Q: The target is a septal ring lytic transglycosylase RlpA family protein from Paenimyroides ceti.

Target sequence: MNLRYNPILLILISFIFIGCKSTQNKSKTSFKSEVFACYYHDKFNGRKTASGAKFSNHKLTAAHKTLAFGTKLRVTNVVNNKSVDVIVNDRGPFSKGLELDLSKKAFMKITDDKKHGRLKVTIEKLN

Starting nanobody, numbered sequentially along the chain: DVQLQASGGGSVQAGGSLRLSCVASQNIVGLYFMGWYRQVPGSQRERVALIAGIREKYAGSVEGRFTISRDNAKNSIYLQMNNLKPEDSAVYYCRAQLTYTYWGQGTQVTVSS

A: All structures and binding outcomes here are predictions from modeled complexes, not measurements.

Q: What does Leu50Phe/Arg55Ala do in the nanobody's CDR2?

A: Both original residues rest against target Phe94. Arg55 also forms a salt bridge with target Asp101 and a hydrogen bond to the backbone of target Tyr39. Predicted affinity is lower, with no reliable pose. Alanine cannot make those polar links, and phenylalanine may crowd the site, but their effects cannot be separated.

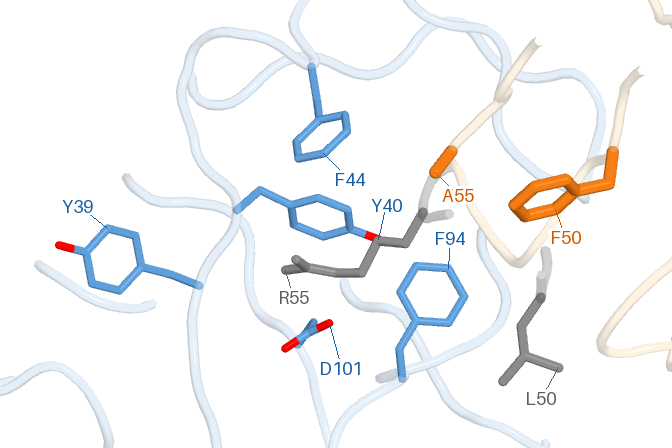
Leu50Phe/Arg55Ala near target Tyr39, Phe94 and Asp101, with old side chains gray, new ones orange and target residues blue. Throughout, dashed lines are the polar contacts of just the one model drawn; the text follows the consensus of the predictions, so the two can differ.

Q: What about Gly53Asn in the same loop?

A: Gly53 only grazes target Ala50, Asp90 and Arg91. The predicted effect is negative, and the placement becomes uncertain. The loop may need glycine's small size or backbone flexibility.

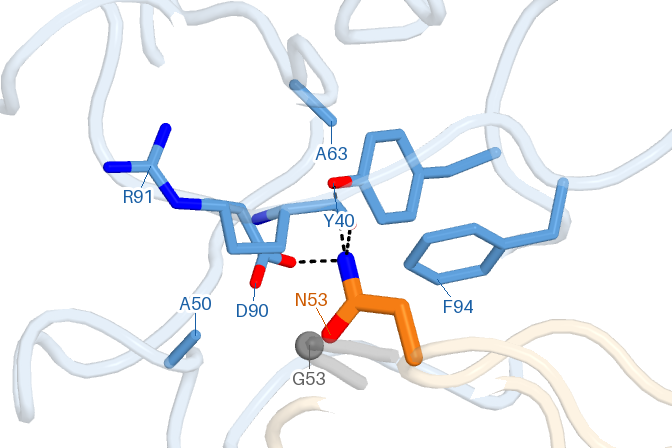
Gly53Asn near target Ala50, Asp90 and Arg91.

Q: How does Arg55Tyr fare?

A: It replaces the arginine that reaches target Tyr39, Phe94 and Asp101. Computed binding goes down, without a dependable pose. A ring could lie against Phe94 but cannot supply the salt bridge, which may matter in this design.

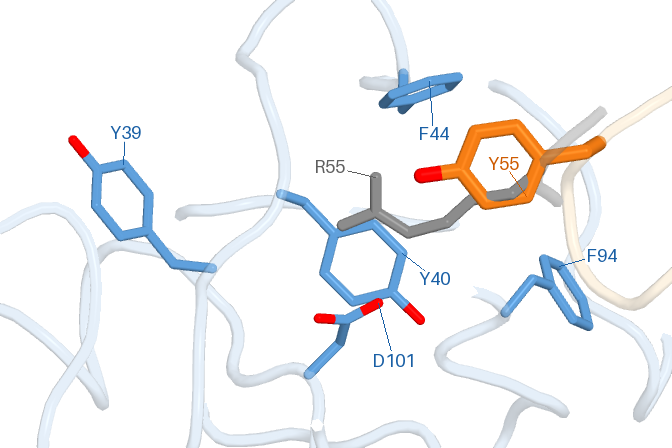
Arg55Tyr near target Tyr39, Phe94 and Asp101.

Q: And Arg55Ser?

A: The same arginine gives way to a short, neutral side chain. This is expected to reduce affinity, and no clear pose emerges. The starting arrangement seems to draw some support from arginine's reach and charge.

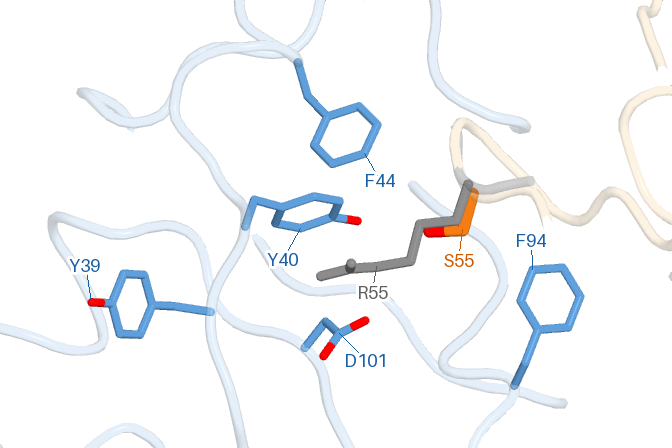
Arg55Ser near target Tyr39, Phe94 and Asp101.

Q: What happens with Phe33Lys/Ile54Thr?

A: Phe33, in CDR1, contacts target Lys65, Arg91, Gly92 and Phe94. Ile54 nestles among target Tyr40, Phe44, Arg47 and Phe55. The pair is computed to be unfavorable and leaves the pose unresolved. Lysine brings positive charge toward basic residues, while threonine offers an aromatic pocket less nonpolar surface. Either could be responsible.

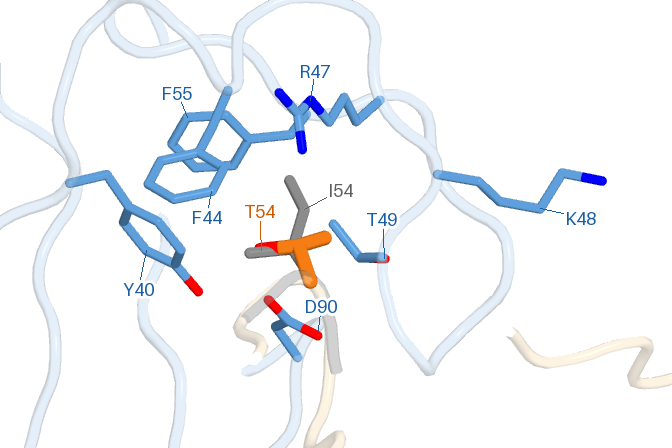
Ile54Thr, overlaid on the starting pose, among target Tyr40, Phe44, Arg47 and Phe55.

Q: How does Leu31Asp/Leu50Ile compare?

A: Leu31, in CDR1, leans on target Phe69, and its backbone hydrogen-bonds to target Arg91. Leu50 meets target Phe94. Predicted affinity is lower, with no trustworthy placement. A carboxylate may suit Phe69 poorly, or isoleucine's branching may fit Phe94 less well.

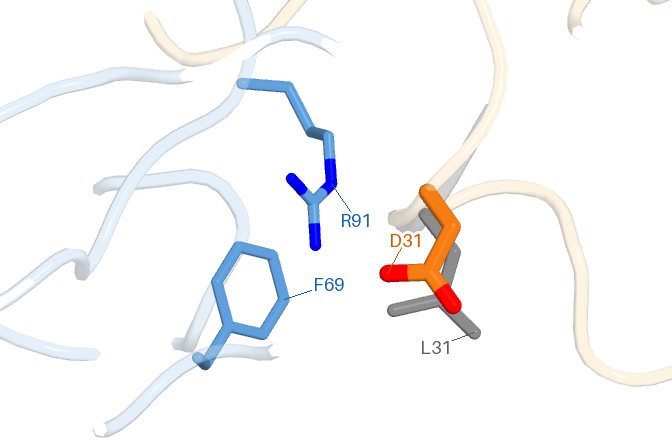
Leu31Asp beside target Phe69 and Arg91.

Q: What about Leu31Ala/Ile54Leu?

A: This shortens the side chain at target Phe69 and reshapes the one in the aromatic pocket. The predicted effect is positive, making this candidate the current lead. Ala31 keeps the Phe69 contact and the backbone bond to target Arg91. Leu54 keeps isoleucine's partners and adds target Thr49. The fit may be easier, though neither substitution can take sole credit.

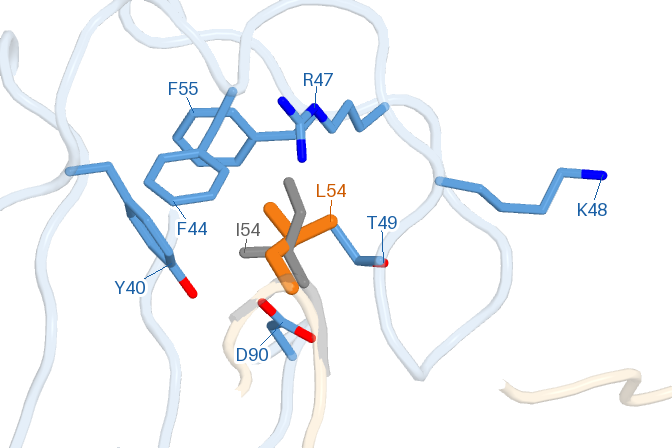
Ile54Leu among target Tyr40, Phe44, Arg47, Thr49 and Phe55.

Q: On that background, what does Arg55Ser/Tyr100Gly do?

A: Arg55 here touches target Phe94 and pairs with target Asp101, while Tyr100, in CDR3, has no persistent target contact. Computed binding goes up sharply, and this becomes the current lead.

The nanobody shifts position. Ser55 keeps Phe94 but gives up the salt bridge. Binder Val29, Tyr32 and Leu54 gain contacts with target Phe69, Thr66 and Lys48, respectively. Binder Ala31 loses its Phe69 contact and Arg91 bond, and Phe33 leaves target Lys65. Glycine also makes no lasting contact.

Arg55Ser alone is unfavorable in the starting design, so its effect apparently depends on Tyr100Gly, the earlier substitutions or both. Together they may permit an arrangement that does without the salt bridge.

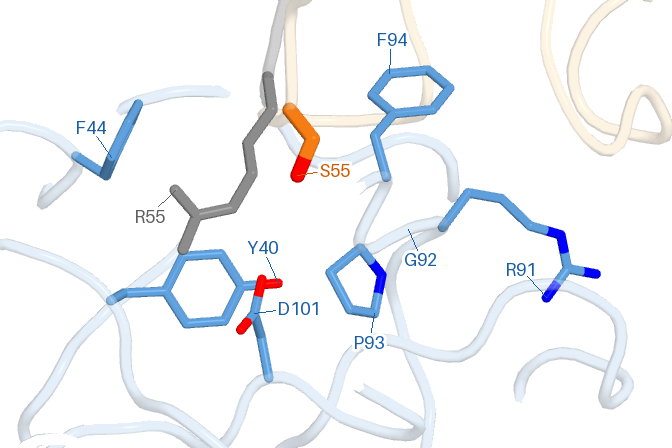
Arg55Ser near target Arg91, Phe94 and Asp101.

Q: How does Ala31Phe/Ala52Asp fare?

A: Binder Ala31 now only brushes target Arg91, while Ala52, in CDR2, sits against target Arg91 and Phe94. Predicted affinity is far lower, and the pose is unreliable. Aspartate might pair with arginine, but burying its charge against Phe94 could be costly. The added ring at position 31 may also interfere.

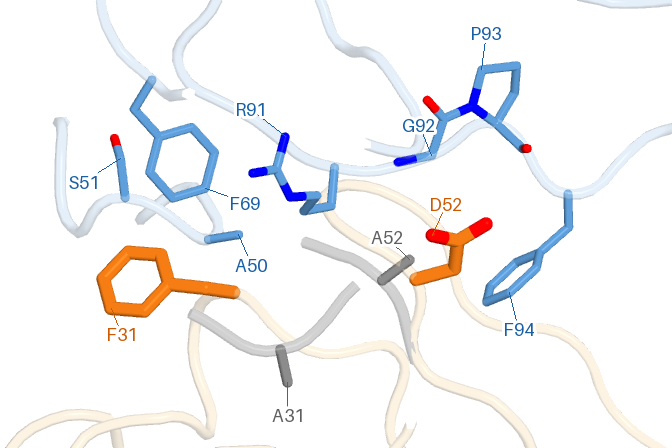
Ala31Phe/Ala52Asp, overlaid on the current lead's pose, near target Phe69, Arg91 and Phe94.

Q: What about Tyr32Asn in CDR1?

A: Tyr32 lies against target Thr66. The predicted effect is strongly negative, with no settled pose. Asparagine probably lacks the broad surface needed to cover that spot or support the loop.

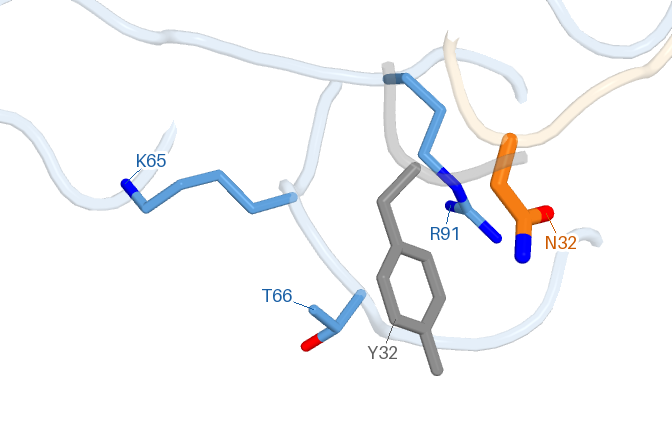
Tyr32Asn near target Lys65, Thr66 and Arg91.

Q: And Leu50Ile/Leu54Tyr?

A: Leu50 touches target Phe94. Leu54 contacts target Tyr40, Phe44, Arg47, Lys48, Thr49 and Phe55, and its backbone bonds to target Asp90. The pair is expected to reduce affinity greatly, and the placement is uncertain. Tyrosine may overfill the pocket, although Leu50Ile, present in an earlier unfavorable pair, could contribute.

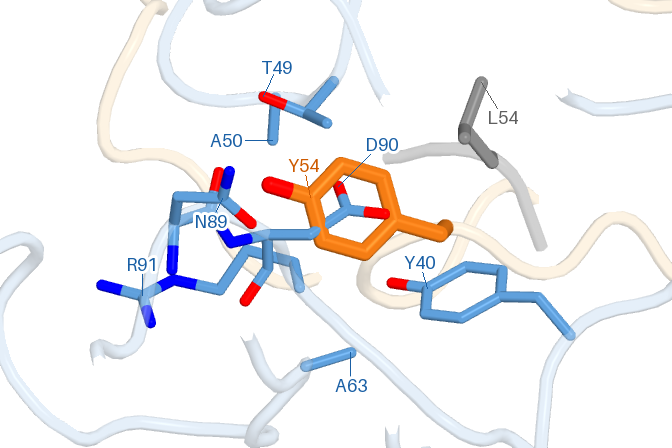
Leu54Tyr, overlaid on the current lead's pose, near target Tyr40, Thr49 and Asp90.

Q: What does Ile51Val/Ser55Gly do?

A: Both are in CDR2, where Ile51 skims target Phe94 and Ser55 rests on it. Computed binding goes down steeply, with no credible pose. Trimming both side chains may loosen the loop around that ring, but their separate roles are unknown.

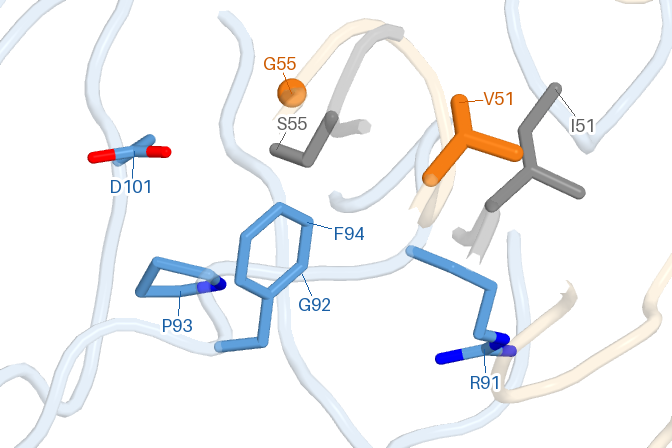
Ile51Val/Ser55Gly near target Arg91, Pro93 and Phe94.

Q: How about Glu56Thr?

A: Glu56, also in CDR2, has only marginal contact with target Phe94. The substitution is computed to be favorable and joins the current lead. Threonine's contact is just as faint, so contacts do not explain the gain.

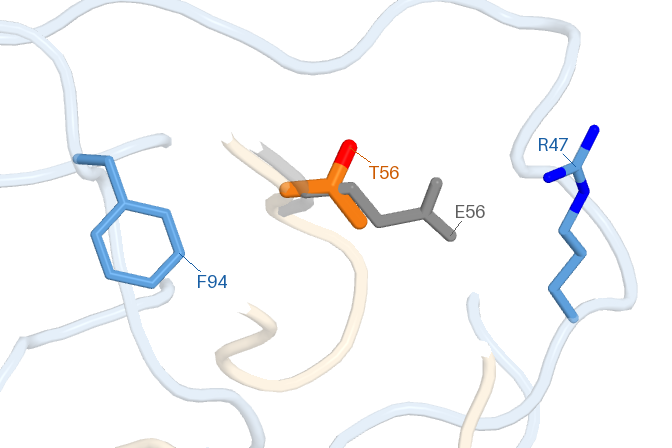
Glu56Thr near target Arg47 and Phe94.

Q: What happens with Val29Trp/Lys57Met?

A: Val29, in CDR1, meets target Phe69, and Lys57, in CDR2, lies along target Phe94. Predicted affinity is much lower. Met57 retains Phe94, but Trp29 trades Phe69 for target Ala50 and Ser51. Binder framework residues Arg70 and Asn72 lose their hold on target Ala50, and Leu54 loses target Lys48. The bulky indole plausibly displaces these contacts, though methionine may share the blame.

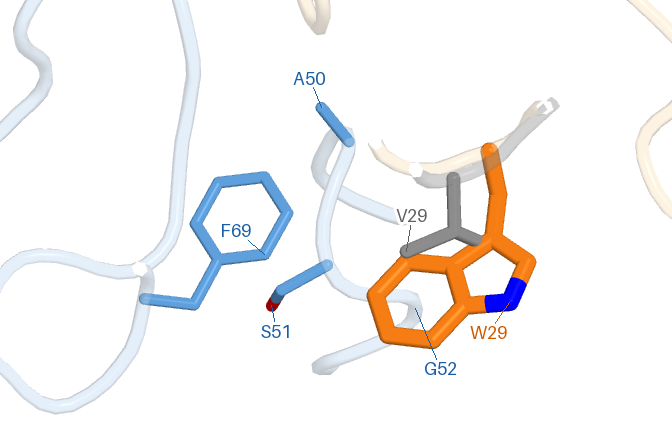
Val29Trp near target Ala50, Ser51 and Phe69.

Q: What about Leu98Tyr in CDR3?

A: Leu98 touches target Thr66 in the starting design but has no consistent contact in the current lead. The substitution is expected to enhance affinity and is carried forward. Tyrosine makes no regular contact either, so any benefit is presumably indirect, perhaps through loop shape.

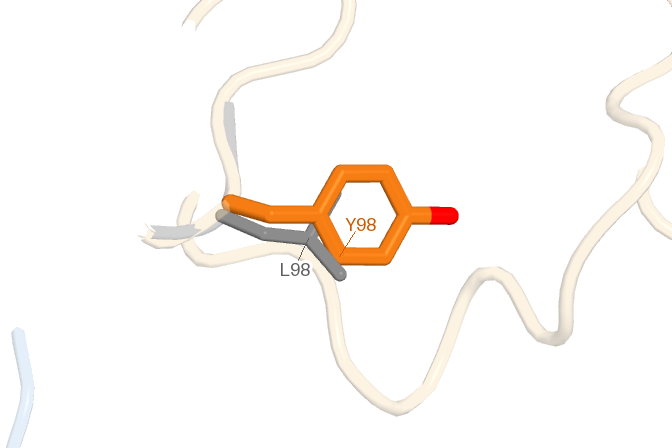
Leu98Tyr, with no target residue close enough to draw.

Q: How does Leu54Met fare?

A: Leu54 occupies the pocket around target Tyr40, Phe44 and Phe55, with its backbone bonded to target Asp90. The predicted effect is negative. Methionine keeps all those contacts, although binder Tyr32 loses one with target Arg91. A flexible, unbranched chain may anchor the loop less firmly.

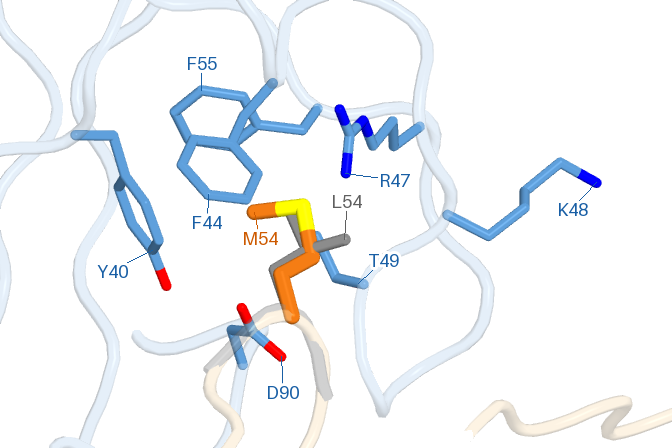
Leu54Met among target Tyr40, Phe44, Phe55 and Asp90.

Q: And Leu54Ile?

A: This returns the same pocket position to its starting residue. Predicted affinity is essentially unchanged, so the current lead keeps leucine. Isoleucine packs against the same residues, without the backbone bond to target Asp90. Either branched side chain seems adequate, and that bond appears dispensable.

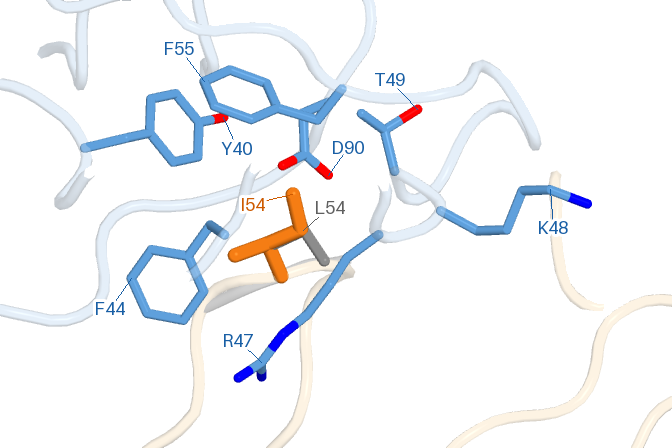
Leu54Ile among target Tyr40, Phe44, Phe55 and Asp90.

Q: What does Ala52Tyr do?

A: Binder Ala52 is tucked against target Arg91 and Phe94. The substitution is computed to be highly unfavorable, and no convincing pose remains. Together with the aspartate-containing candidate, this suggests there is little room beyond a methyl group.

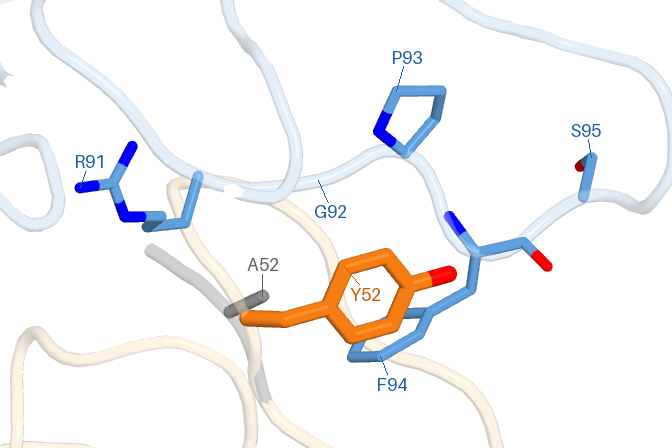
Ala52Tyr, overlaid on the current lead's pose, near target Arg91, Gly92 and Phe94.

Q: What about Tyr32Ser?

A: Tyr32 now contacts both target Thr66 and Arg91. Computed binding goes down markedly, leaving the pose in doubt. Serine retains a hydroxyl but, like asparagine, lacks the ring, which suggests that tyrosine's size and flat face matter.

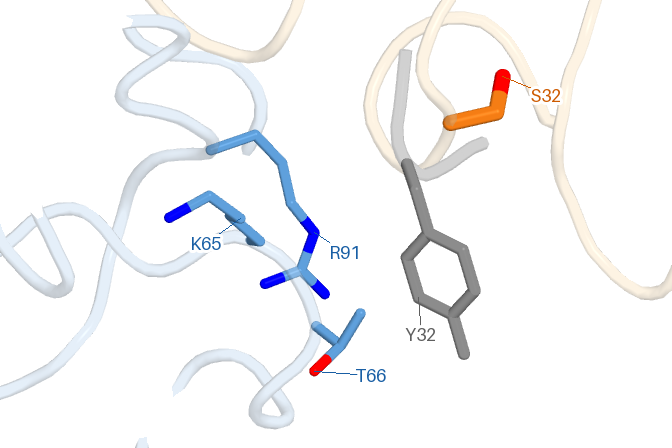
Tyr32Ser, overlaid on the current lead's pose, near target Lys65, Thr66 and Arg91.

Q: Which design comes out best overall?

A: The one carrying Leu31Ala/Ile54Leu/Arg55Ser/Glu56Thr/Leu98Tyr/Tyr100Gly. Its predicted affinity is far higher than the starting nanobody's, and its interface is modeled with confidence.

Final sequence: DVQLQASGGGSVQAGGSLRLSCVASQNIVGAYFMGWYRQVPGSQRERVALIAGLSTKYAGSVEGRFTISRDNAKNSIYLQMNNLKPEDSAVYYCRAQYTGTYWGQGTQVTVSS

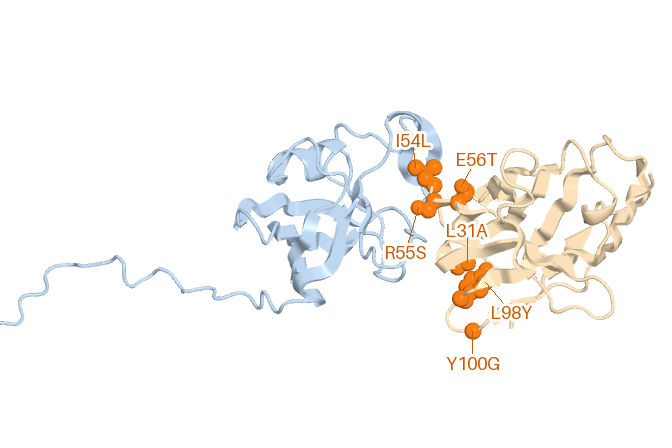
The final complex, with the target pale blue, the nanobody pale orange and side chains that differ from the start as orange spheres.

Q: What does this target want from a binder?

A: The predictions favor a branched hydrophobic residue, leucine or isoleucine, at binder position 54, filling the pocket of target Tyr40, Phe44, Arg47, Lys48, Thr49 and Phe55. They also favor surrounding target Phe94 with binder Phe33, Leu50, Ala52, Ser55 and Lys57. Position 52 should stay small, as probably should Gly53. Serine suits position 55 in the final context, where a salt bridge to target Asp101 is unnecessary.

In CDR1, the favored arrangement puts the Tyr32 ring against target Thr66 and Arg91, and compact Val29 against target Phe69. Framework Arg70 packs against target Ala50, and Asn72 hydrogen-bonds to that residue's backbone. Binder Thr56 and Tyr98 help computed binding without clear contacts.

The predictions argue against bulk at binder position 52, small polar residues at 32 and methionine at 54. Large aromatics at 29, 31 or 54, departures from Leu50 or Phe33, and glycine at 55 also look risky, though that evidence comes only from paired substitutions.